Engineer: The target is 30S ribosomal protein S25e from a Thermoprotei archaeon: MGGTKKKTISQMEKQQKLKERKEKEKAERERRKREEKEQRDRSVKMVAASEEQIKIIEQEALNNGYVTPYTVASKLNVRLSVAKILLRDAEARGVIRLVSKSPRAIIYAPAKVAVAASAK

The starting design is a 90-residue minibinder: SEEESRRLRREVDRLLRRLNRIVDRAEEVAERRELSPELEREFFRLRLEVNEVFTNYRLSLMAGGRNFRGFIRQAREHYRRWRNFLRLIQ

Co-folded model of the target and the binder:
């Protein structure tokens, strides 16, 4: 009944170490891919405003005459950093315009409504 | 008088710069510390309310408003609240 060659103990240990190395490499690649996917997901979410979010920002600006990052963060229930990105995107789309930028006072107005200037 | 209004405006500007610095300091500390849920809520509320002071001041200037004494009082009040908060989280 001739034979199948049996692997030596040394050959079995070598194959096992190679298999473990390949599994470790595969696990590391999968971890990196997962980390890269999570990074991309965060970047896309922080860069793009949805059409619904832009409409809410425009409506808020029209209703109040202005919006700020805190107004948007509260209204949309997002972090302040996200609110700032959304406002820049809304400005880029032409629905709002920047009317004041100073420490702690970033103010946008509706693009179609002029903010009255005051004179001293 | 116009001279008094300019003096008061300069005072508001000075006080708001001081207030901004202590808010910056508190934000730096809060970034490095884990705050309890209660402190996180107070932190958010303090930031919201101080943003209203800065925003309302700019809006008032744009509208030609001269209620600088009111903004001096608000700036001083918020400075005390932020100083107390900073001591709690340091």
């Amino acid at each position: 009944m001739g034979g199948t060659k049996k692997k030596t103990i040394s050959q079995m240990e070598k194959q096992q170490k190679l298999k473990e190395r390949k599994e470790k490499e595969k696990a590391e690649r999968e971890r990196r891919k997962r980390e890269e996917k999570e990074q991309r997901d965060r970047s896309v979410k922080m860069v793009a405003a949805s059409e619904e979010q832009i409409k809410i920002i425009e409506q808020e600006a029209l209703n109040n005459g202005y919006v700020t990052p805190y107004t948007v963060a509260s209204k949309l229930n997002v972090r302040l950093s996200v609110a700032k990105i959304l406002l820049r995107d809304a400005e880029a789309r032409g629905v709002i315009r920047l009317v004041s930028k100073s420490p702690r006072a970033i103010i946008y107005a509706p693009a179609k409504v002029a903010v009255a200037a005051s004179a001293k | 008088s116009e001279e008094e209004s300019r003096r008061l405006r300069r005072e508001v500007d000075r006080l708001l710069r001081r207030l901004n610095r202590i808010v910056d300091r508190a934000e730096e500390v809060a970034e490095r510390r884990e705050l309890s849920p209660e402190l996180e809520r107070e932190f958010f509320r303090l930031r919201l309310e101080v943003n209203e002071v800065f925003t309302n001041y700019r809006l008032s200037l744009m509208a030609g408003g001269r209620n600088f004494r009111g903004f001096i009082r608000q700036a001083r009040e918020h400075y005390r609240r932020w100083r107390n908060f900073l001591r709690l989280i340091q």

Where do they meet?

Analyst: Around the target's loop residues Tyr66 and Arg104, helix residue Tyr70 and strand residue Ile107. The binder's first helix faces Arg104, and its second runs across all of them. Every structure and outcome here is computed by a model, with nothing measured in an assay.

Engineer: Binder Thr55, in the second helix, rests against target Tyr66 and Ile107. Is the T55A variant a stronger binder?

Analyst: No, it's predicted to bind about as well, so the start remains the incumbent. Alanine keeps Ile107 and loses Tyr66, while binder Asn51 gains hydrogen bonds to target Thr68 and the Arg104 backbone. The loss and gains may cancel.

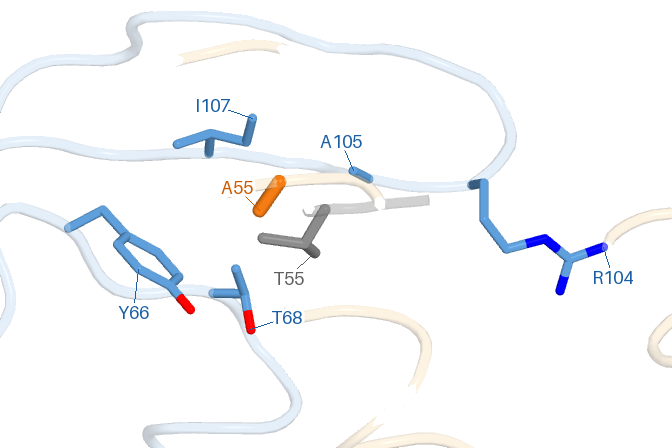
T55A, with the old side chain gray, the new one orange, and target residues including Tyr66, Thr68, Arg104 and Ile107 blue. Dashes in these pictures mark polar contacts in a single prediction; the text follows the consensus of the predictions, so the two can differ.

Engineer: Binder Asn51, a turn away, touches target Tyr70. How does N51H change binding?

Analyst: It leaves predicted binding about as is, and isn't kept. Histidine holds Tyr70 and hydrogen-bonds to the target's Arg104 backbone, but the pose shifts and binder Thr55 loses target Tyr66, perhaps offsetting the new bond.

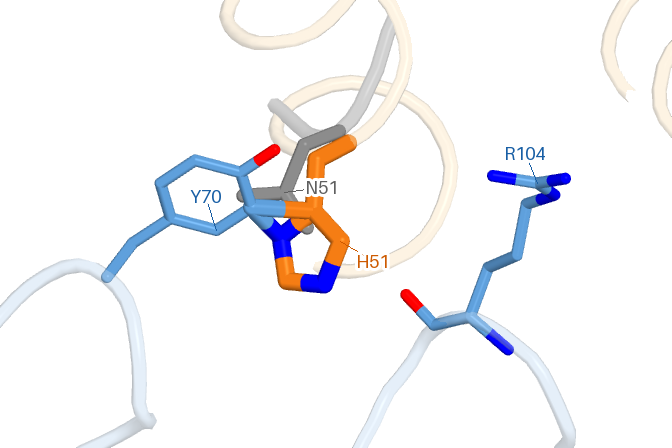
N51H with target Tyr70 and Arg104, the old binder overlaid on the new pose.

Engineer: In the binder's first helix, Val23 lies against target Arg104. Does V23L hurt or help?

Analyst: It helps in the prediction, and this design becomes the incumbent. Leucine touches the same arginine, and its longer reach may fit the hydrocarbon part of that side chain better.

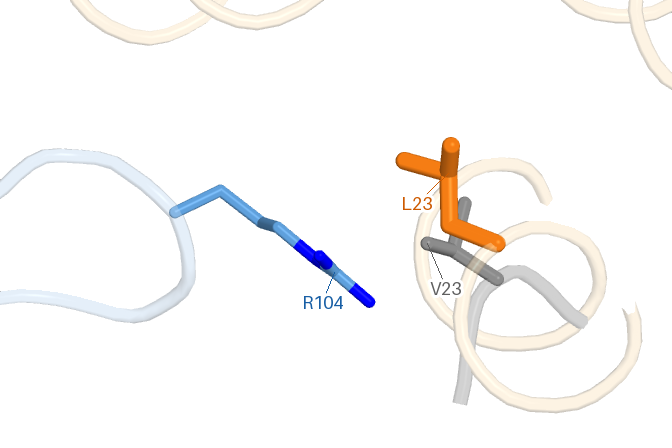
V23L beside target Arg104.

Engineer: Binder Glu27 forms a salt bridge with target Arg104, and binder Arg47 leans on target Tyr70. Should I prioritize E27N+R47M?

Analyst: No, deprioritize it; predicted binding falls sharply. The binder can't be placed reliably, so there are no new contacts to read. Losing the salt bridge is a plausible cause, but the two changes aren't separated.

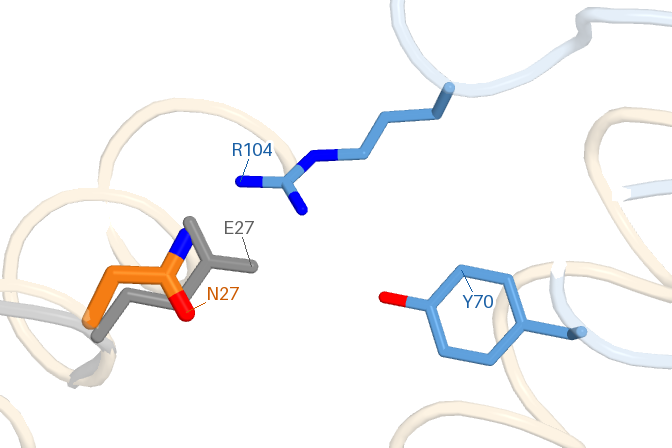
E27N with target Tyr70 and Arg104, the variant overlaid on the earlier pose.

Engineer: The incumbent's Leu23 contacts target Arg104. Tell me whether L23I affects binding.

Analyst: It seems to: modelled binding weakens, so leucine stays. Isoleucine still touches Arg104, so the contacts don't explain the drop. Both it and valine branch next to the backbone, which may suit this helical position less well.

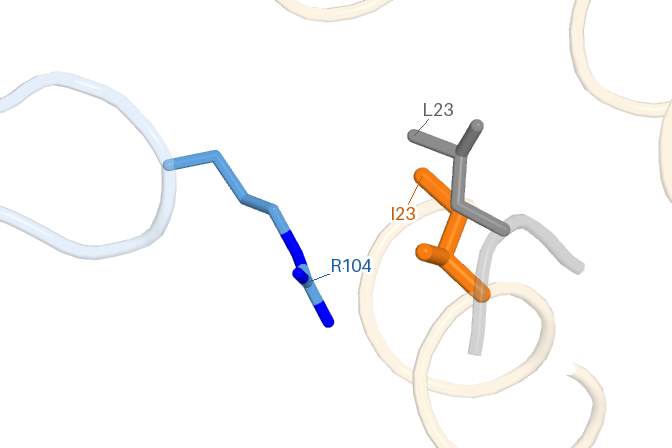
L23I beside target Arg104.

Engineer: Arg58, in the binder's second helix, sits against target Ala105. Is binding better after R58S, or not?

Analyst: Not better; the prediction is essentially unchanged, and arginine stays. Serine only grazes target Ala105 and Ile107, suggesting that the long side chain contributes little.

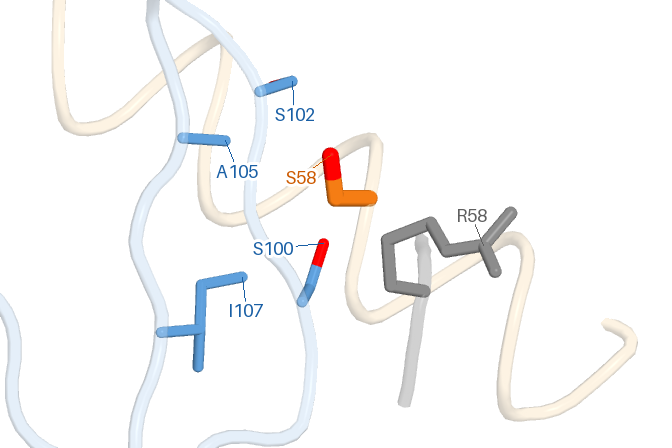
R58S with target Ser100, Ser102, Ala105 and Ile107.

Engineer: Take that same arginine against target Ala105. Is the R58Q variant stronger?

Analyst: No, it's expected to bind about as well, and the incumbent stands. Glutamine keeps the Ala105 contact. Together with serine, it suggests that positive charge is dispensable here.

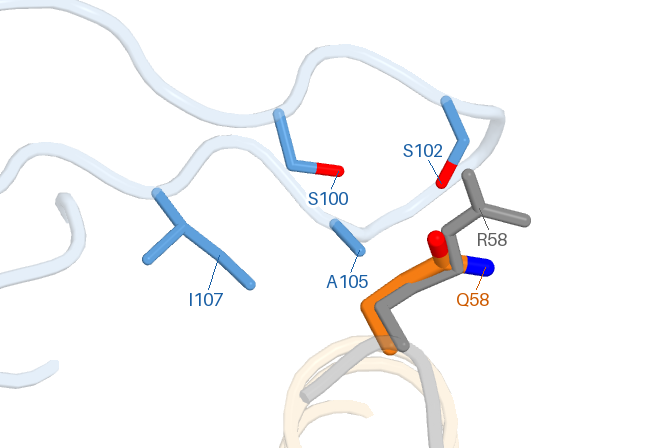
R58Q with target Ser100, Ser102, Ala105 and Ile107.

Engineer: Next door, binder Leu59 touches target Tyr66 and Ile107. Explain briefly what L59I does.

Analyst: It erodes predicted binding and is dropped. Isoleucine retains Tyr66 but loses Ile107. Leucine's shape probably lets it span both hydrophobic side chains.

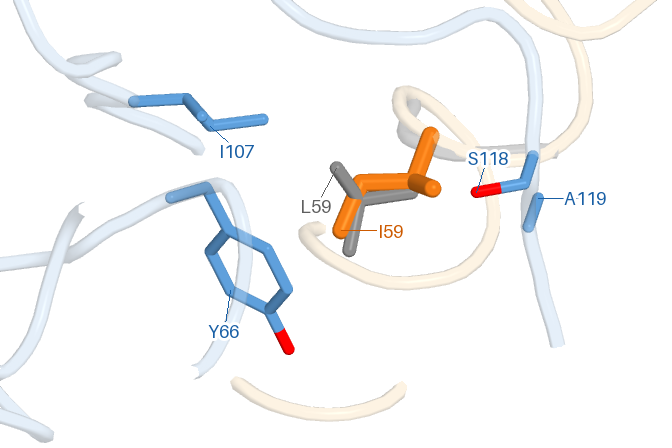
L59I near target Tyr66 and Ile107, the old binder overlaid on the new pose.

Engineer: Asp24, in the binder's first helix, makes a salt bridge with target Arg104. Say whether D24S hurts or helps.

Analyst: It hurts, by the prediction, so aspartate stays. The pose shifts and serine makes a hydrogen bond to Arg104 instead. A neutral hydroxyl apparently can't replace the attraction between opposite charges.

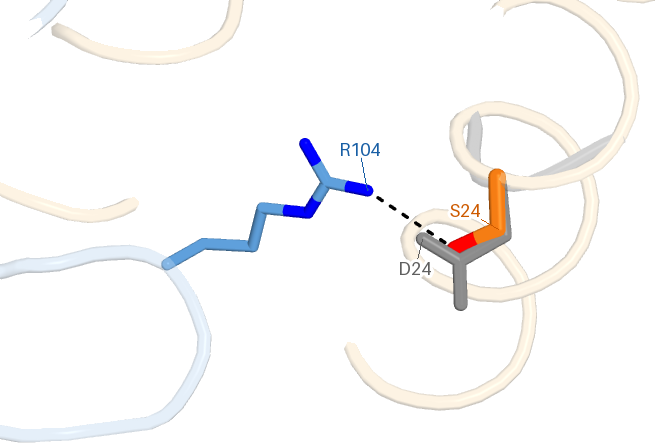
D24S with target Arg104, the old binder overlaid on the new pose.

Engineer: Binder Phe54 presses against target Arg104 from the second helix. Should F54N be a priority?

Analyst: No; computed binding falls a long way. No trustworthy pose emerges. An aromatic ring offers arginine a broad surface to lie on, which small, polar asparagine probably can't supply.

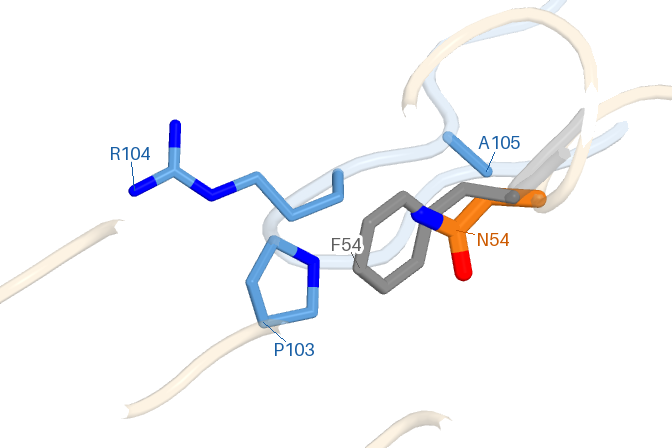
F54N with target Pro103, Arg104 and Ala105.

Engineer: Binder Glu27 pairs with target Arg104, while binder Leu59 spans target Tyr66 and Ile107. Does E27K+L59M affect binding?

Analyst: It seems to: predicted binding weakens greatly, and neither change is kept. The binder's placement becomes uncertain. Lysine could repel Arg104, and both designs that remove Glu27 fare badly, but each carries another change that may share the blame.

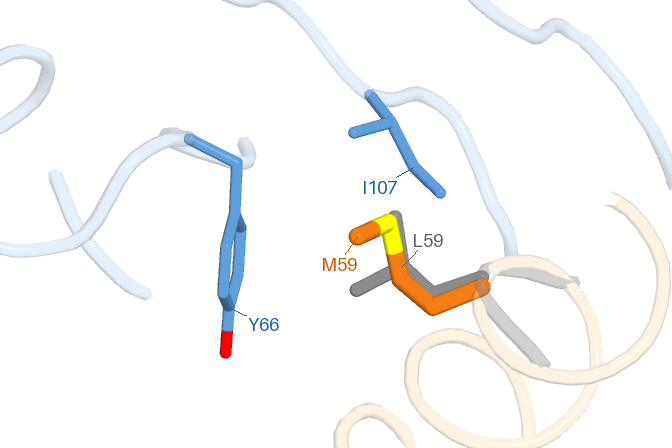
L59M with target Tyr66 and Ile107, the variant overlaid on the earlier pose.

Engineer: Binder Asn20, in the first helix, hydrogen-bonds to target Arg104, and binder Arg47, in the second, contacts target Tyr70. Is binding better after N20D+R47Q?

Analyst: Better, yes, as modelled, and both changes join V23L in the incumbent. Asp20 makes a salt bridge with Arg104, while Gln47 keeps the Tyr70 contact. Another acid around the arginine plausibly helps, as might less positive charge facing a basic target, but neither change can be credited alone.

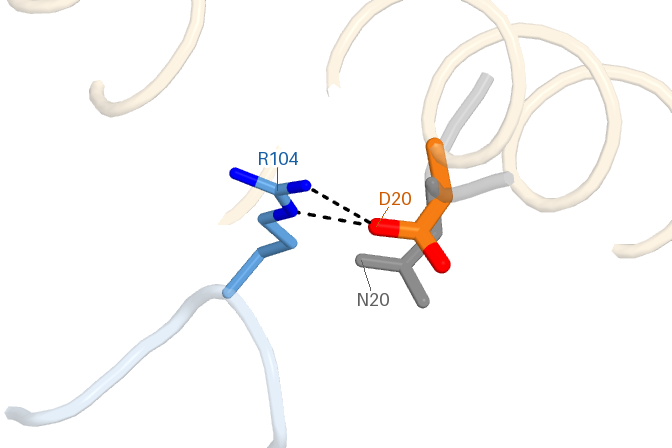
N20D beside target Arg104.

Engineer: Return to binder Phe54, lying against target Arg104. Is the F54L variant a stronger binder?

Analyst: No, it's predicted to be weaker, so phenylalanine stays. Leucine still touches Arg104. With asparagine's larger loss, this suggests that hydrophobic bulk does part of the job and a flat ring does more, possibly through a cation–pi interaction.

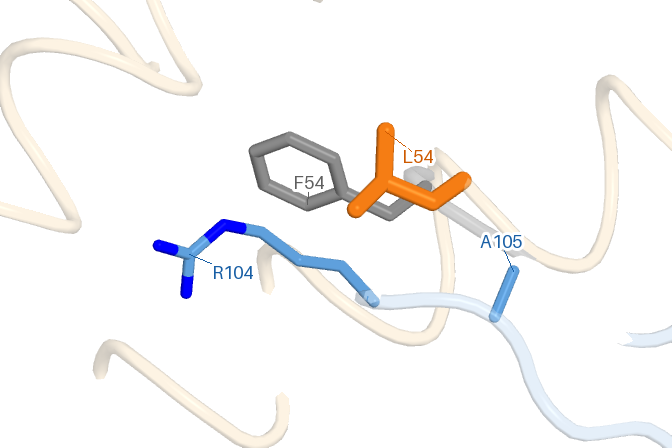
F54L with target Arg104 and Ala105.

Engineer: Binder Thr55 still contacts target Tyr66 and Ile107. How does T55A change binding in the present incumbent?

Analyst: It boosts predicted binding and is carried forward. Alanine again keeps only Ile107, so the contacts don't account for the gain. It does favor helices, but the same change makes little difference in the starting design, so its value seems to depend on the changes adopted since.

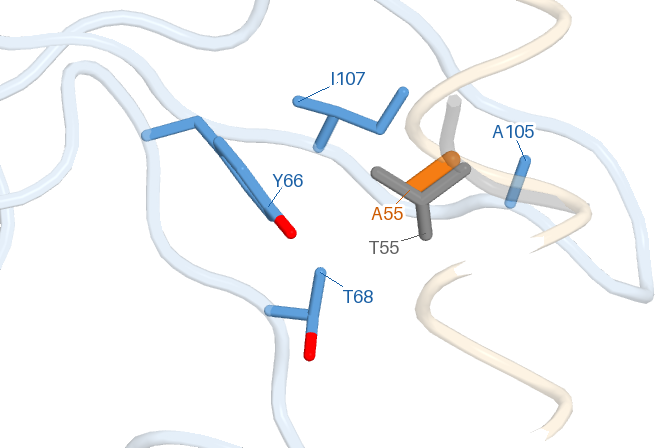
T55A with target Tyr66, Thr68, Ala105 and Ile107.

Engineer: Binder Asp24 pairs with target Arg104, and binder Phe44, in the second helix, nestles against target Tyr70, Ala73 and Ser74. Does D24N+F44Y hurt or help?

Analyst: It hurts badly in the prediction, and the incumbent stands. Asn24 has a hydrogen bond in place of the salt bridge, and Tyr44 finds no consistent contact. The pose shifts, and the binder also loses Asp20's packing against Arg104, Gln47's against Tyr70, and Asn51's hydrogen bond to target Thr68. The missing charge probably matters, as D24S suggests, though the added hydroxyl may also fit poorly.

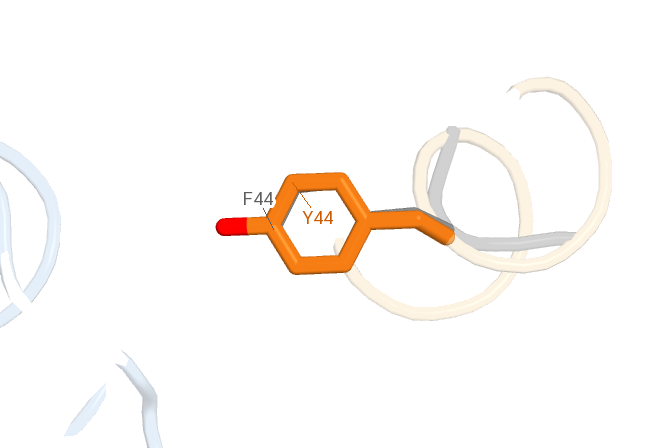
F44Y, the old binder overlaid on the new pose, with no target residue near enough to draw.

Engineer: Glu52, in the binder's second helix, only brushes target Tyr66. Should I prioritize E52F?

Analyst: Yes, prioritize it; predicted binding rises, making this the incumbent. Phe52 settles against target Tyr66 and Thr71. Elsewhere on the binder, Leu48 gains contact with Thr71, Ala55 reaches Tyr66, and Asn56 hydrogen-bonds to Tyr66. The ring probably fills an underused space and draws its neighbors closer to the target.

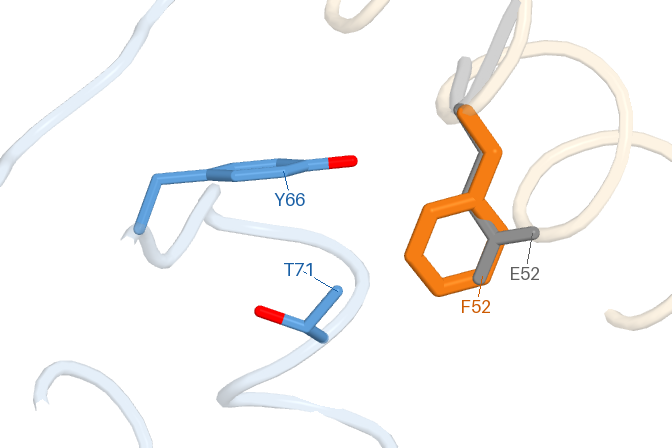
E52F with target Tyr66 and Thr71.

Engineer: Which design is best overall?

Analyst: The one carrying N20D+V23L+R47Q+E52F+T55A. It's predicted to bind far better than the start, with a confidently modelled interface. Its sequence is: SEEESRRLRREVDRLLRRLDRILDRAEEVAERRELSPELEREFFRLQLEVNFVFANYRLSLMAGGRNFRGFIRQAREHYRRWRNFLRLIQ

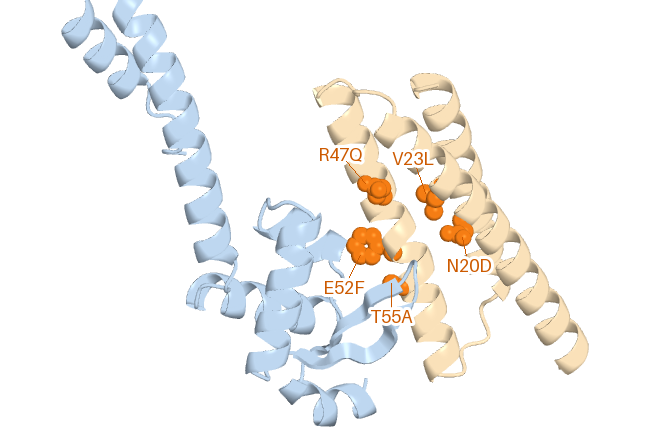
The final complex, with the target pale blue, the binder pale orange, and side chains that differ from the start as orange spheres.

Engineer: What does this target want from a binder?

Analyst: The predictions favor surrounding target Arg104 with acids at binder positions 20, 24 and 27, leucine at 23 and phenylalanine at 54. Among those acids, only Asp24 is supported by a change made alone.

Along the binder's second helix, they favor Phe52 against target Tyr66 and Thr71, with Leu59 and, in this background, a small Ala55 against target Tyr66 and Ile107. Binder Phe44, Gln47, Leu48 and Asn51 cover target Tyr70, though their separate contributions are less certain. Position 51 tolerates histidine, and 58 tolerates serine or glutamine.

They argue against neutralizing or reversing the acids around target Arg104, swapping leucine for isoleucine at binder position 23 or 59, and giving up the ring at 54.